# Designing a minibinder for a putative nitroreductase

The target is the putative nitroreductase TM1586 domain-containing protein.

Target sequence: MDILTAMKERHSVRSYTDKKISSEIQCELRKTIDECNNEGNMNIQLCVDEPNAFSGKMAHYGNFKNVKNYIAIIGKKGDNLDERCGYYGEKIVLKAAQLGLNTCWVALTYSKSKVKCTVNRDEKLVCVIAIGYGETSGISRKTKTIEELSSVEGEMPEWFRKGMEAAQLAPTAVNQQKFNIILKGNEVKAKALMAFYSKVDLGIVKYHFEIGAGSNGWHWAE

Starting binder: DDEEGKKVVQEIKENFKKMSLKEFKKYLKELLKKYKNDPVIREIVEALLEFFDGKAAAYDYIIF

The predicted pose of the binder on its target:
């Protein structure tokens, strides 16, 4: 499955079967996690066969059922930690989809004290990602239009439109889509609007946009 | 404004941790009345109510 197909087929899944993640698939996930940790200076960790983080009242409020595996998104405190969380976490989400797994980003509806991970003194656990084999593949949801999500002076280039098509598919907190992608010449700026976890959303959106737009002829604004 | 919005968002997060779901839904409805003329805060609160009423099962990920 190519990554653009994975973006289109990825939906948030909250109910999981008892099917275990094979050691081969765990190895593939850990390779991707290691690459993300090195590139992004993160401490992302995979936890398998651990039901306690999603067995309490908080997970019930999130409508989670039978979550036994998750990815803990951890990194050093800093100005852009939330954005790095979203960017690298979504790389792993889309890799998981390519491996036939289902996922759901989770900010608060889990038992944080029950997460089996190592958080160093200068680090923070930002989010987790539930992962496994879903009881369903999930369902599509409403999205804002490209015109609502972007600002372009003049005619929109095709590469930018493809970037925005991918950005529309990015998961955001409560499906809020509180971001704007601004094109000036060949410079693109991603702006988080005021909302819950909007900087995490922005990281997710930036990864999606990069995949859709390709790597040539443009760059992110600083 | 942005500062009022940030304050409201933080208050919502804290109250979710403290309150039962029934109390929290009531609190959210009170926020809609208080901020009836603030479309940003209203959109946030309405999305949360939709989720907790089970009407937004398709939402991409859960804050609360």
């Amino acid at each position: 499955m190519d990554i653009l197909t994975a973006m289109k087929e990825r939906h948030s899944v909250r109910s999981y079967t008892d099917k275990k993640i094979s050691s081969e698939i765990q190895c593939e996930l850990r390779k991707t996690i290691d690459e993300c940790n090195n590139e992004g200076n993160m401490n992302i960790q995979l936890c398998v066969d651990e039901p306690n983080a999603f067995s309490g009242k908080m997970a019930h409020y999130g409508n989670f059922k039978n979550v036994k595996n998750y990815i803990a998104i951890i990194g050093k405190k800093g100005d852009n930690l939330d954005e790095r969380c979203g960017y690298y976490g979504e790389k792993i989400v889309l890799k998981a989809a390519q491996l036939g797994l289902n996922t759901c980003w989770v900010a608060l509806t889990y038992s944080k004290s029950k997460v089996k991970c190592t958080v160093n003194r200068d680090e923070k656990l930002v989010c987790v990602i539930a992962i496994g084999y879903g009881e369903t593949s999930g369902i599509s949801r409403k999205t804002k239009t490209i015109e609502e999500l972007s600002s372009v002076e003049g005619e929109m280039p095709e590469w930018f439109r493809k970037g925005m098509e991918a950005a529309q598919l990015a998961p955001t907190a409560v499906n809020q889509q509180k971001f704007n992608i601004i094109l000036k010449g060949n410079e693109v700026k991603a702006k988080a609007l005021m909302a819950f976890y909007s900087k995490v959303d922005l990281g997710i959106v930036k990864y999606h946009f990069e995949i859709g737009a390709g790597s040539n002829g443009w760059h992110w604004a600083e | 404004d942005d500062e009022e919005g940030k304050k409201v968002v933080q208050e919502i997060k804290e109250n979710f941790k403290k309150m039962s779901l029934k109390e929290f839904k009531k609190y959210l409805k009170e926020l809609l009345k208080k901020y009836k003329n603030d479309p940003v805060i209203r959109e946030i609160v309405e999305a949360l109510l939709e989720f907790f009423d089970g009407k937004a099962a398709a939402y991409d990920y859960i804050i609360f």

All structures and outcomes here are computed predictions, untested by experiment.

## The binder's C-terminal tail and helices

Round 1. The starting binder has no reliable placement, so its contacts are unknown. Is Y61D/I62T/I63Y predicted to improve, impair or maintain binding?

Prediction: It likely improves binding and becomes the incumbent, the design that later replacements build on. Binder Asp61 forms salt bridges with target Arg10 and Arg141, while Thr62 hydrogen-bonds to the target backbone. Binder Tyr63 nestles against target Trp105 and hydrogen-bonds to Asp201. These complementary groups probably anchor the tail, though no single replacement can be credited.

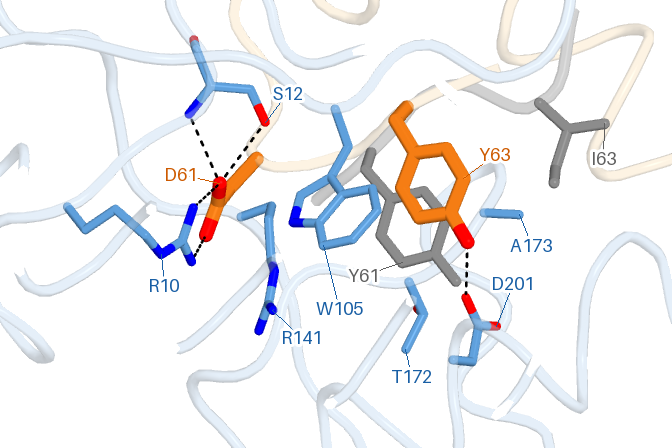
Y61D/I63Y near target Arg10, Trp105, Arg141 and Asp201, with the old binder overlaid on the new pose (old side chains gray, new orange, target blue). Here and below, any dashes link polar atoms that lie close in one sampled model; the text counts only contacts that most of the models share.

Round 2. Besides its salt bridges, binder Asp61 hydrogen-bonds to target Ser12. For predicted binding, is D61W an upgrade or a downgrade?

Prediction: A downgrade. Tryptophan rests against target Arg141 and Asn175, but bulk seems a poor substitute for negative charge beside the arginines.

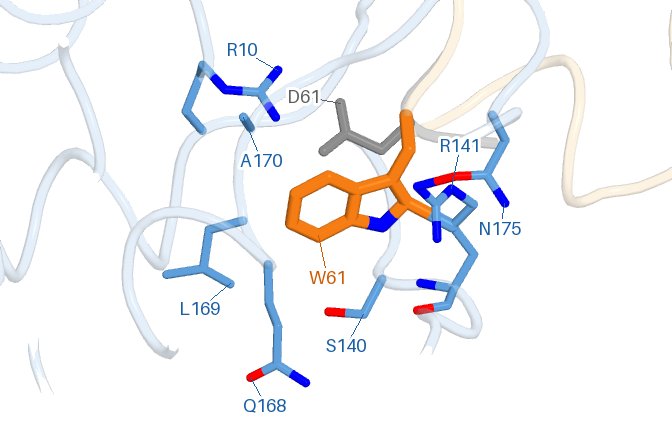
D61W with target Arg10, Arg141 and Asn175.

Round 3. Binder Lys17 grazes target Met58 and Leu108, Phe52 grazes target Tyr61, and Tyr59 grazes target Arg14. With K17L/F52V/Y59D, would modelled binding get stronger?

Prediction: No, it would weaken. Binder Leu17 meets target Leu108, but Val52 and Asp59 make no lasting contact. Losing aromatic rings at the interface's edge may be the cost.

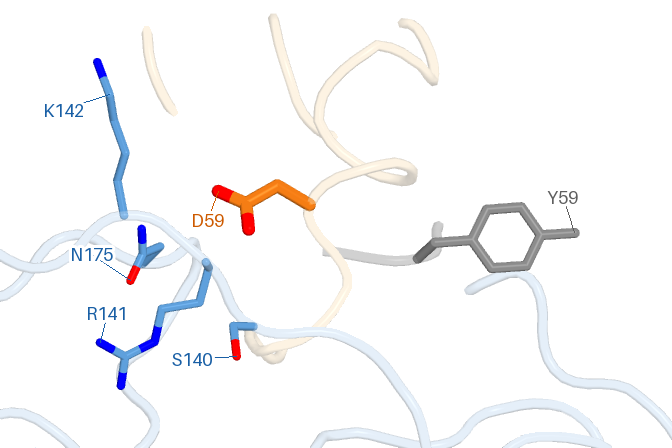
Y59D near target Arg141 and Lys142, with the old binder overlaid on the new pose.

Round 4. Binder Phe16 lies against target Met58, Tyr61, Leu108 and Thr109. Binder Leu21 also meets that tyrosine, and Asp61 pairs with the target arginines. Would swapping in F16G/L21M/D61N be a predicted upgrade?

Prediction: No, a large downgrade, leaving no reliable placement. Glycine removes a broad hydrophobic contact and may loosen the helix, while asparagine removes a charge. The replacements' separate effects are unknown.

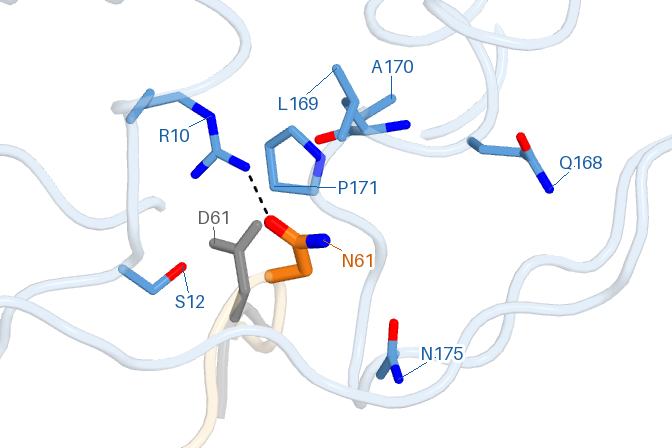
D61N with target Arg10, Ser12 and Asn175.

Round 5. Binder Lys6 touches target Met194, Glu43 pairs with target Lys178, and Tyr63 sits in the pocket by target Trp105. Does K6M/E43S/Y63Q leave predicted binding better or worse than the incumbent's?

Prediction: Worse. Binder Met6 keeps its contact, but Ser43 trades a salt bridge for a hydrogen bond. Binder Gln63 still bonds to target Asp201 while losing Ala107 and Pro171. Both lost charge and looser packing could contribute.

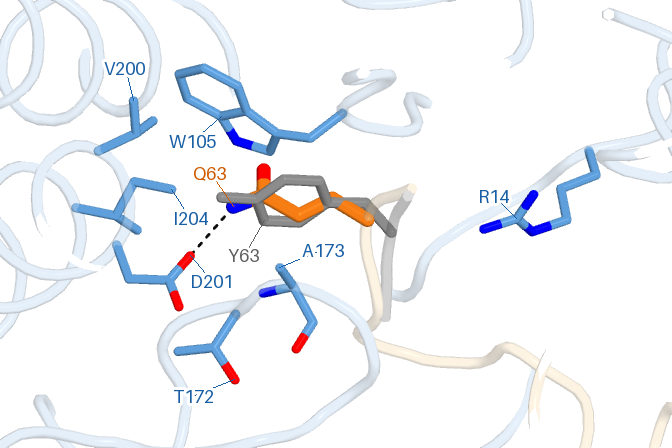
Y63Q with target Trp105, Ala173 and Asp201.

## Around target Phe196, Leu108 and Arg14

Round 6. Binder Ile12, in helix 1, leans on target Phe196. How does I12F compare with the incumbent in predicted affinity?

Prediction: It falls short. Binder Phe12 has no consistent target contact, suggesting that the larger ring cannot fit where isoleucine does.

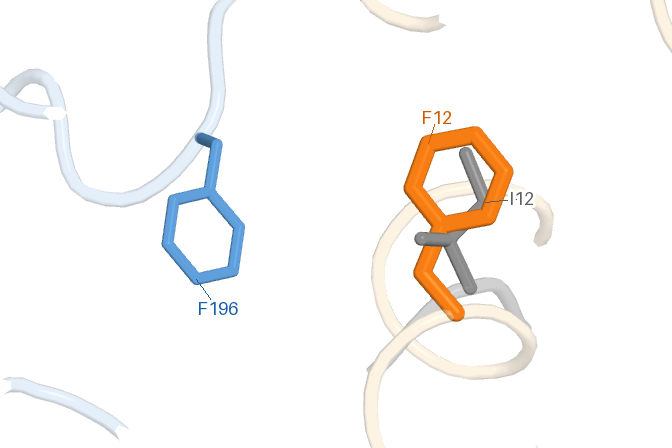
I12F with target Phe196.

Round 7. Binder Lys17 only brushes target Met58 and Leu108. Is K17Y expected to improve, impair or maintain binding?

Prediction: It likely maintains binding, and is not kept. Tyrosine settles against both residues and hydrogen-bonds to the backbone of target Leu108. However, binder Ile12 and Leu48 lose contact with target Phe196, perhaps cancelling the gain.

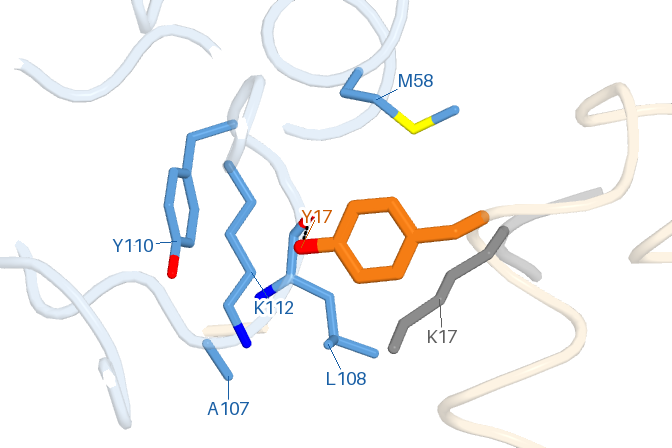
K17Y with target Met58, Leu108 and Tyr110.

Round 8. Binder Tyr59, in the tail, skims target Arg14. For modelled binding, is Y59F an upgrade or a downgrade?

Prediction: Neither; it is a sideways move, and tyrosine stays. Phenylalanine lies against target Arg14, Gly62 and Asn63, so the hydroxyl appears dispensable.

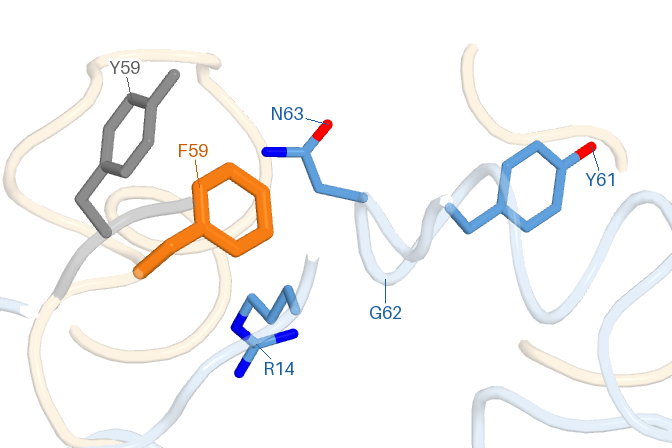
Y59F near target Arg14, Gly62 and Asn63, with the old binder overlaid on the new pose.

Round 9. Binder Ile44, in helix 3, touches target Met194, Ala195 and Phe196. The binder's terminal Phe64 touches target Leu108 and Val174, and its backbone bonds to target residues 107–109. With I44W/F64V, would predicted binding get stronger?

Prediction: Yes, and both replacements are carried forward. Binder Trp44 hydrogen-bonds to the backbone of target Met194, and Val64 preserves the tail's backbone bonds. Binder Leu48 now reaches target Val174, while Phe51 shifts to target Arg14 and Gly62. Helix 3 may be better seated, through either replacement or both.

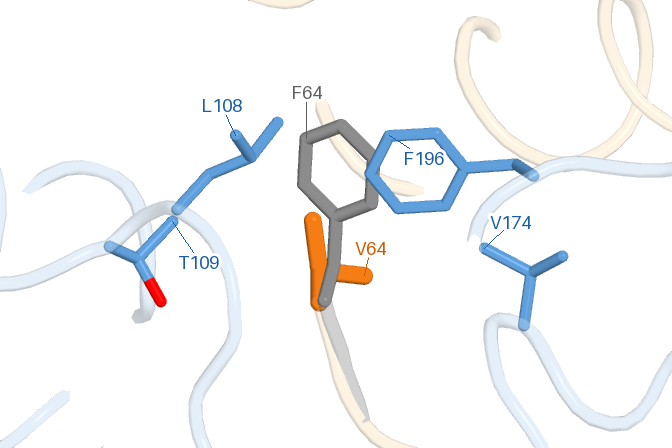
F64V with target Leu108, Thr109 and Val174.

## The tail pocket and the target's arginines

Round 10. Binder Tyr63 is surrounded by target Trp105, Ala107, Pro171, Thr172, Ala173 and Tyr197, and hydrogen-bonds to Asp201. Would swapping in Y63L be an upgrade for computed binding?

Prediction: No, a large downgrade. Leucine still touches target Trp105 and Ala173 but cannot bond to Asp201. Taken with the glutamine variant, this suggests that the pocket needs both a broad ring and a polar tip.

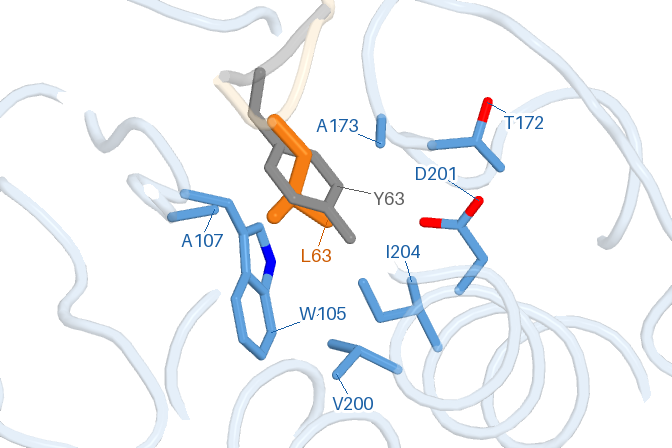
Y63L with target Trp105, Ala173 and Asp201.

Round 11. Binder Phe51 rests on target Arg14 and Gly62, and binder Asp61 pairs with target Arg10 and Arg141. Does F51V/D61F leave predicted binding better or worse?

Prediction: Far worse, and the binder can no longer be placed with confidence. Every variant lacking Asp61 has fared worse, which points to its charge, although shrinking Phe51 may also matter.

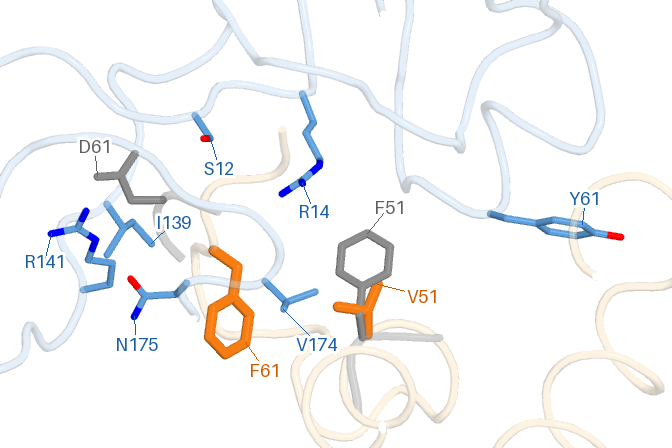
F51V/D61F near target Arg14 and Arg141, with the variant overlaid on the earlier design's pose.

## Along the binder's first helix

Round 12. Binder Lys6 lies against target Met194. How does K6E compare with the incumbent in expected affinity?

Prediction: It outperforms the incumbent and takes its place. Glutamate keeps that contact and adds a salt bridge to target Lys199. Reversing the charge near this lysine probably explains the gain.

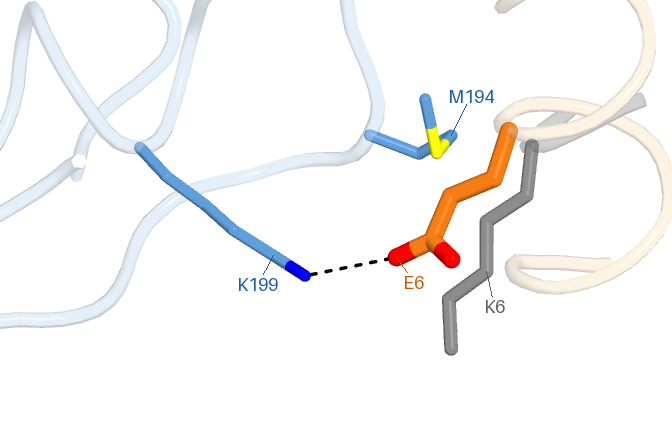
K6E with target Met194 and Lys199.

Round 13. Binder Lys17 now makes only glancing contact with target Met58. On this incumbent, is K17Y predicted to improve, impair or maintain binding?

Prediction: It likely improves binding, and is kept. Tyrosine contacts target Met58 and Leu108 and hydrogen-bonds to the backbones of Leu108 and Tyr110. Unlike in round 7, no contact with target Phe196 is lost, which may be why the same replacement helps once I44W/F64V and K6E are present.

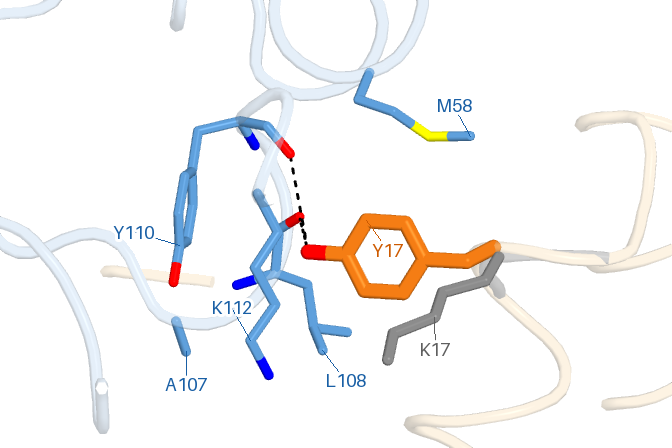
K17Y beside target Met58, Leu108 and Tyr110.

Round 14. Binder Asp2, near the helix's start, just reaches target Met194. For predicted binding, is D2Y an upgrade or a downgrade?

Prediction: Neither, so aspartate stays. Tyrosine makes fuller contact with the methionine, but this peripheral packing seems to add little.

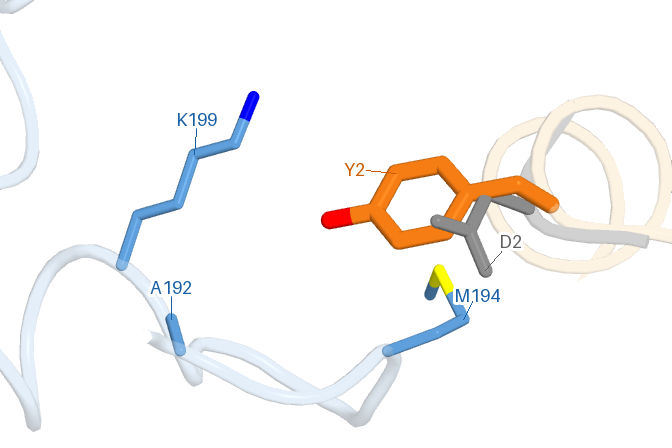
D2Y with target Ala192, Met194 and Lys199.

## Along the binder's third helix

Round 15. Binder Trp44 sits against target Ala195 and Phe196. With W44T, would modelled binding get stronger?

Prediction: No, it would stay about the same, and tryptophan remains. Threonine still touches target Phe196, suggesting that a large ring is unnecessary here.

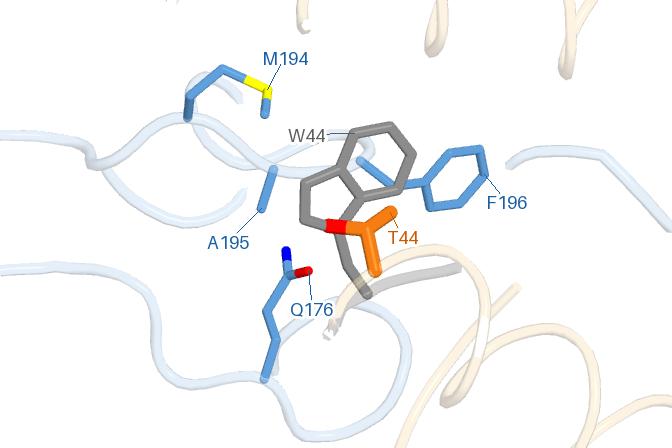
W44T with target Ala195 and Phe196.

Round 16. Binder Trp44 has those same contacts, while Val45 beside it and Ala57 in the tail have no steady partner on the target. Would swapping in W44T/V45I/A57H be a predicted upgrade?

Prediction: No, a downgrade. Binder Thr44 touches target Phe196, and neither Ile45 nor His57 engages the target. Since W44T alone is neutral, the added replacements or the combination are implicated, but the contacts do not explain why.

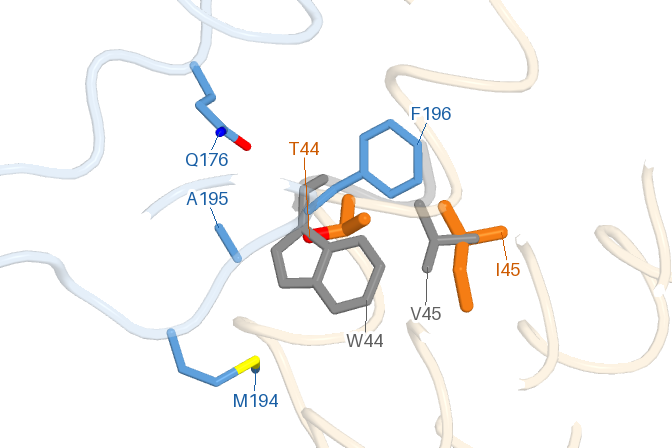
W44T/V45I with target Met194, Ala195 and Phe196.

## The whole interface

The best design comes from round 13 and carries K6E/K17Y/I44W/Y61D/I62T/I63Y/F64V. It is predicted to bind far better than the start, with a confidently modelled interface.

Final binder: DDEEGEKVVQEIKENFYKMSLKEFKKYLKELLKKYKNDPVIREWVEALLEFFDGKAAAYDDTYV

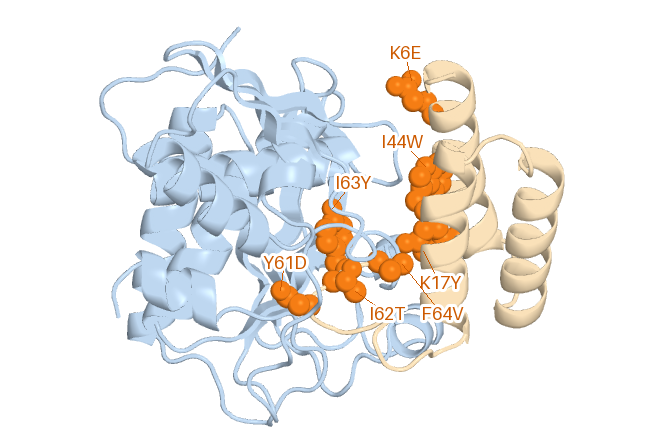
The final complex, with the target pale blue, the binder pale orange and side chains that differ from the start as orange spheres.

The predictions favor a binder anchored by its tail: aspartate at 61 for target Arg10 and Arg141, and tyrosine at 63 to fill the Trp105 pocket and reach Asp201. Binder Thr62 and Val64 supply hydrogen bonds, many through their backbones, though neither is tested alone.

On the helices, they favor glutamate at 6 opposite target Lys199 and, in the right background, tyrosine at 17 beside target Met58 and Leu108. Binder Phe16, Phe51 and Phe52 look worth keeping, although that evidence comes from combined replacements. Binder positions 2, 44 and 59 tolerate some change. The predictions argue against removing the charge at 61, putting leucine at 63, or enlarging Ile12 to phenylalanine.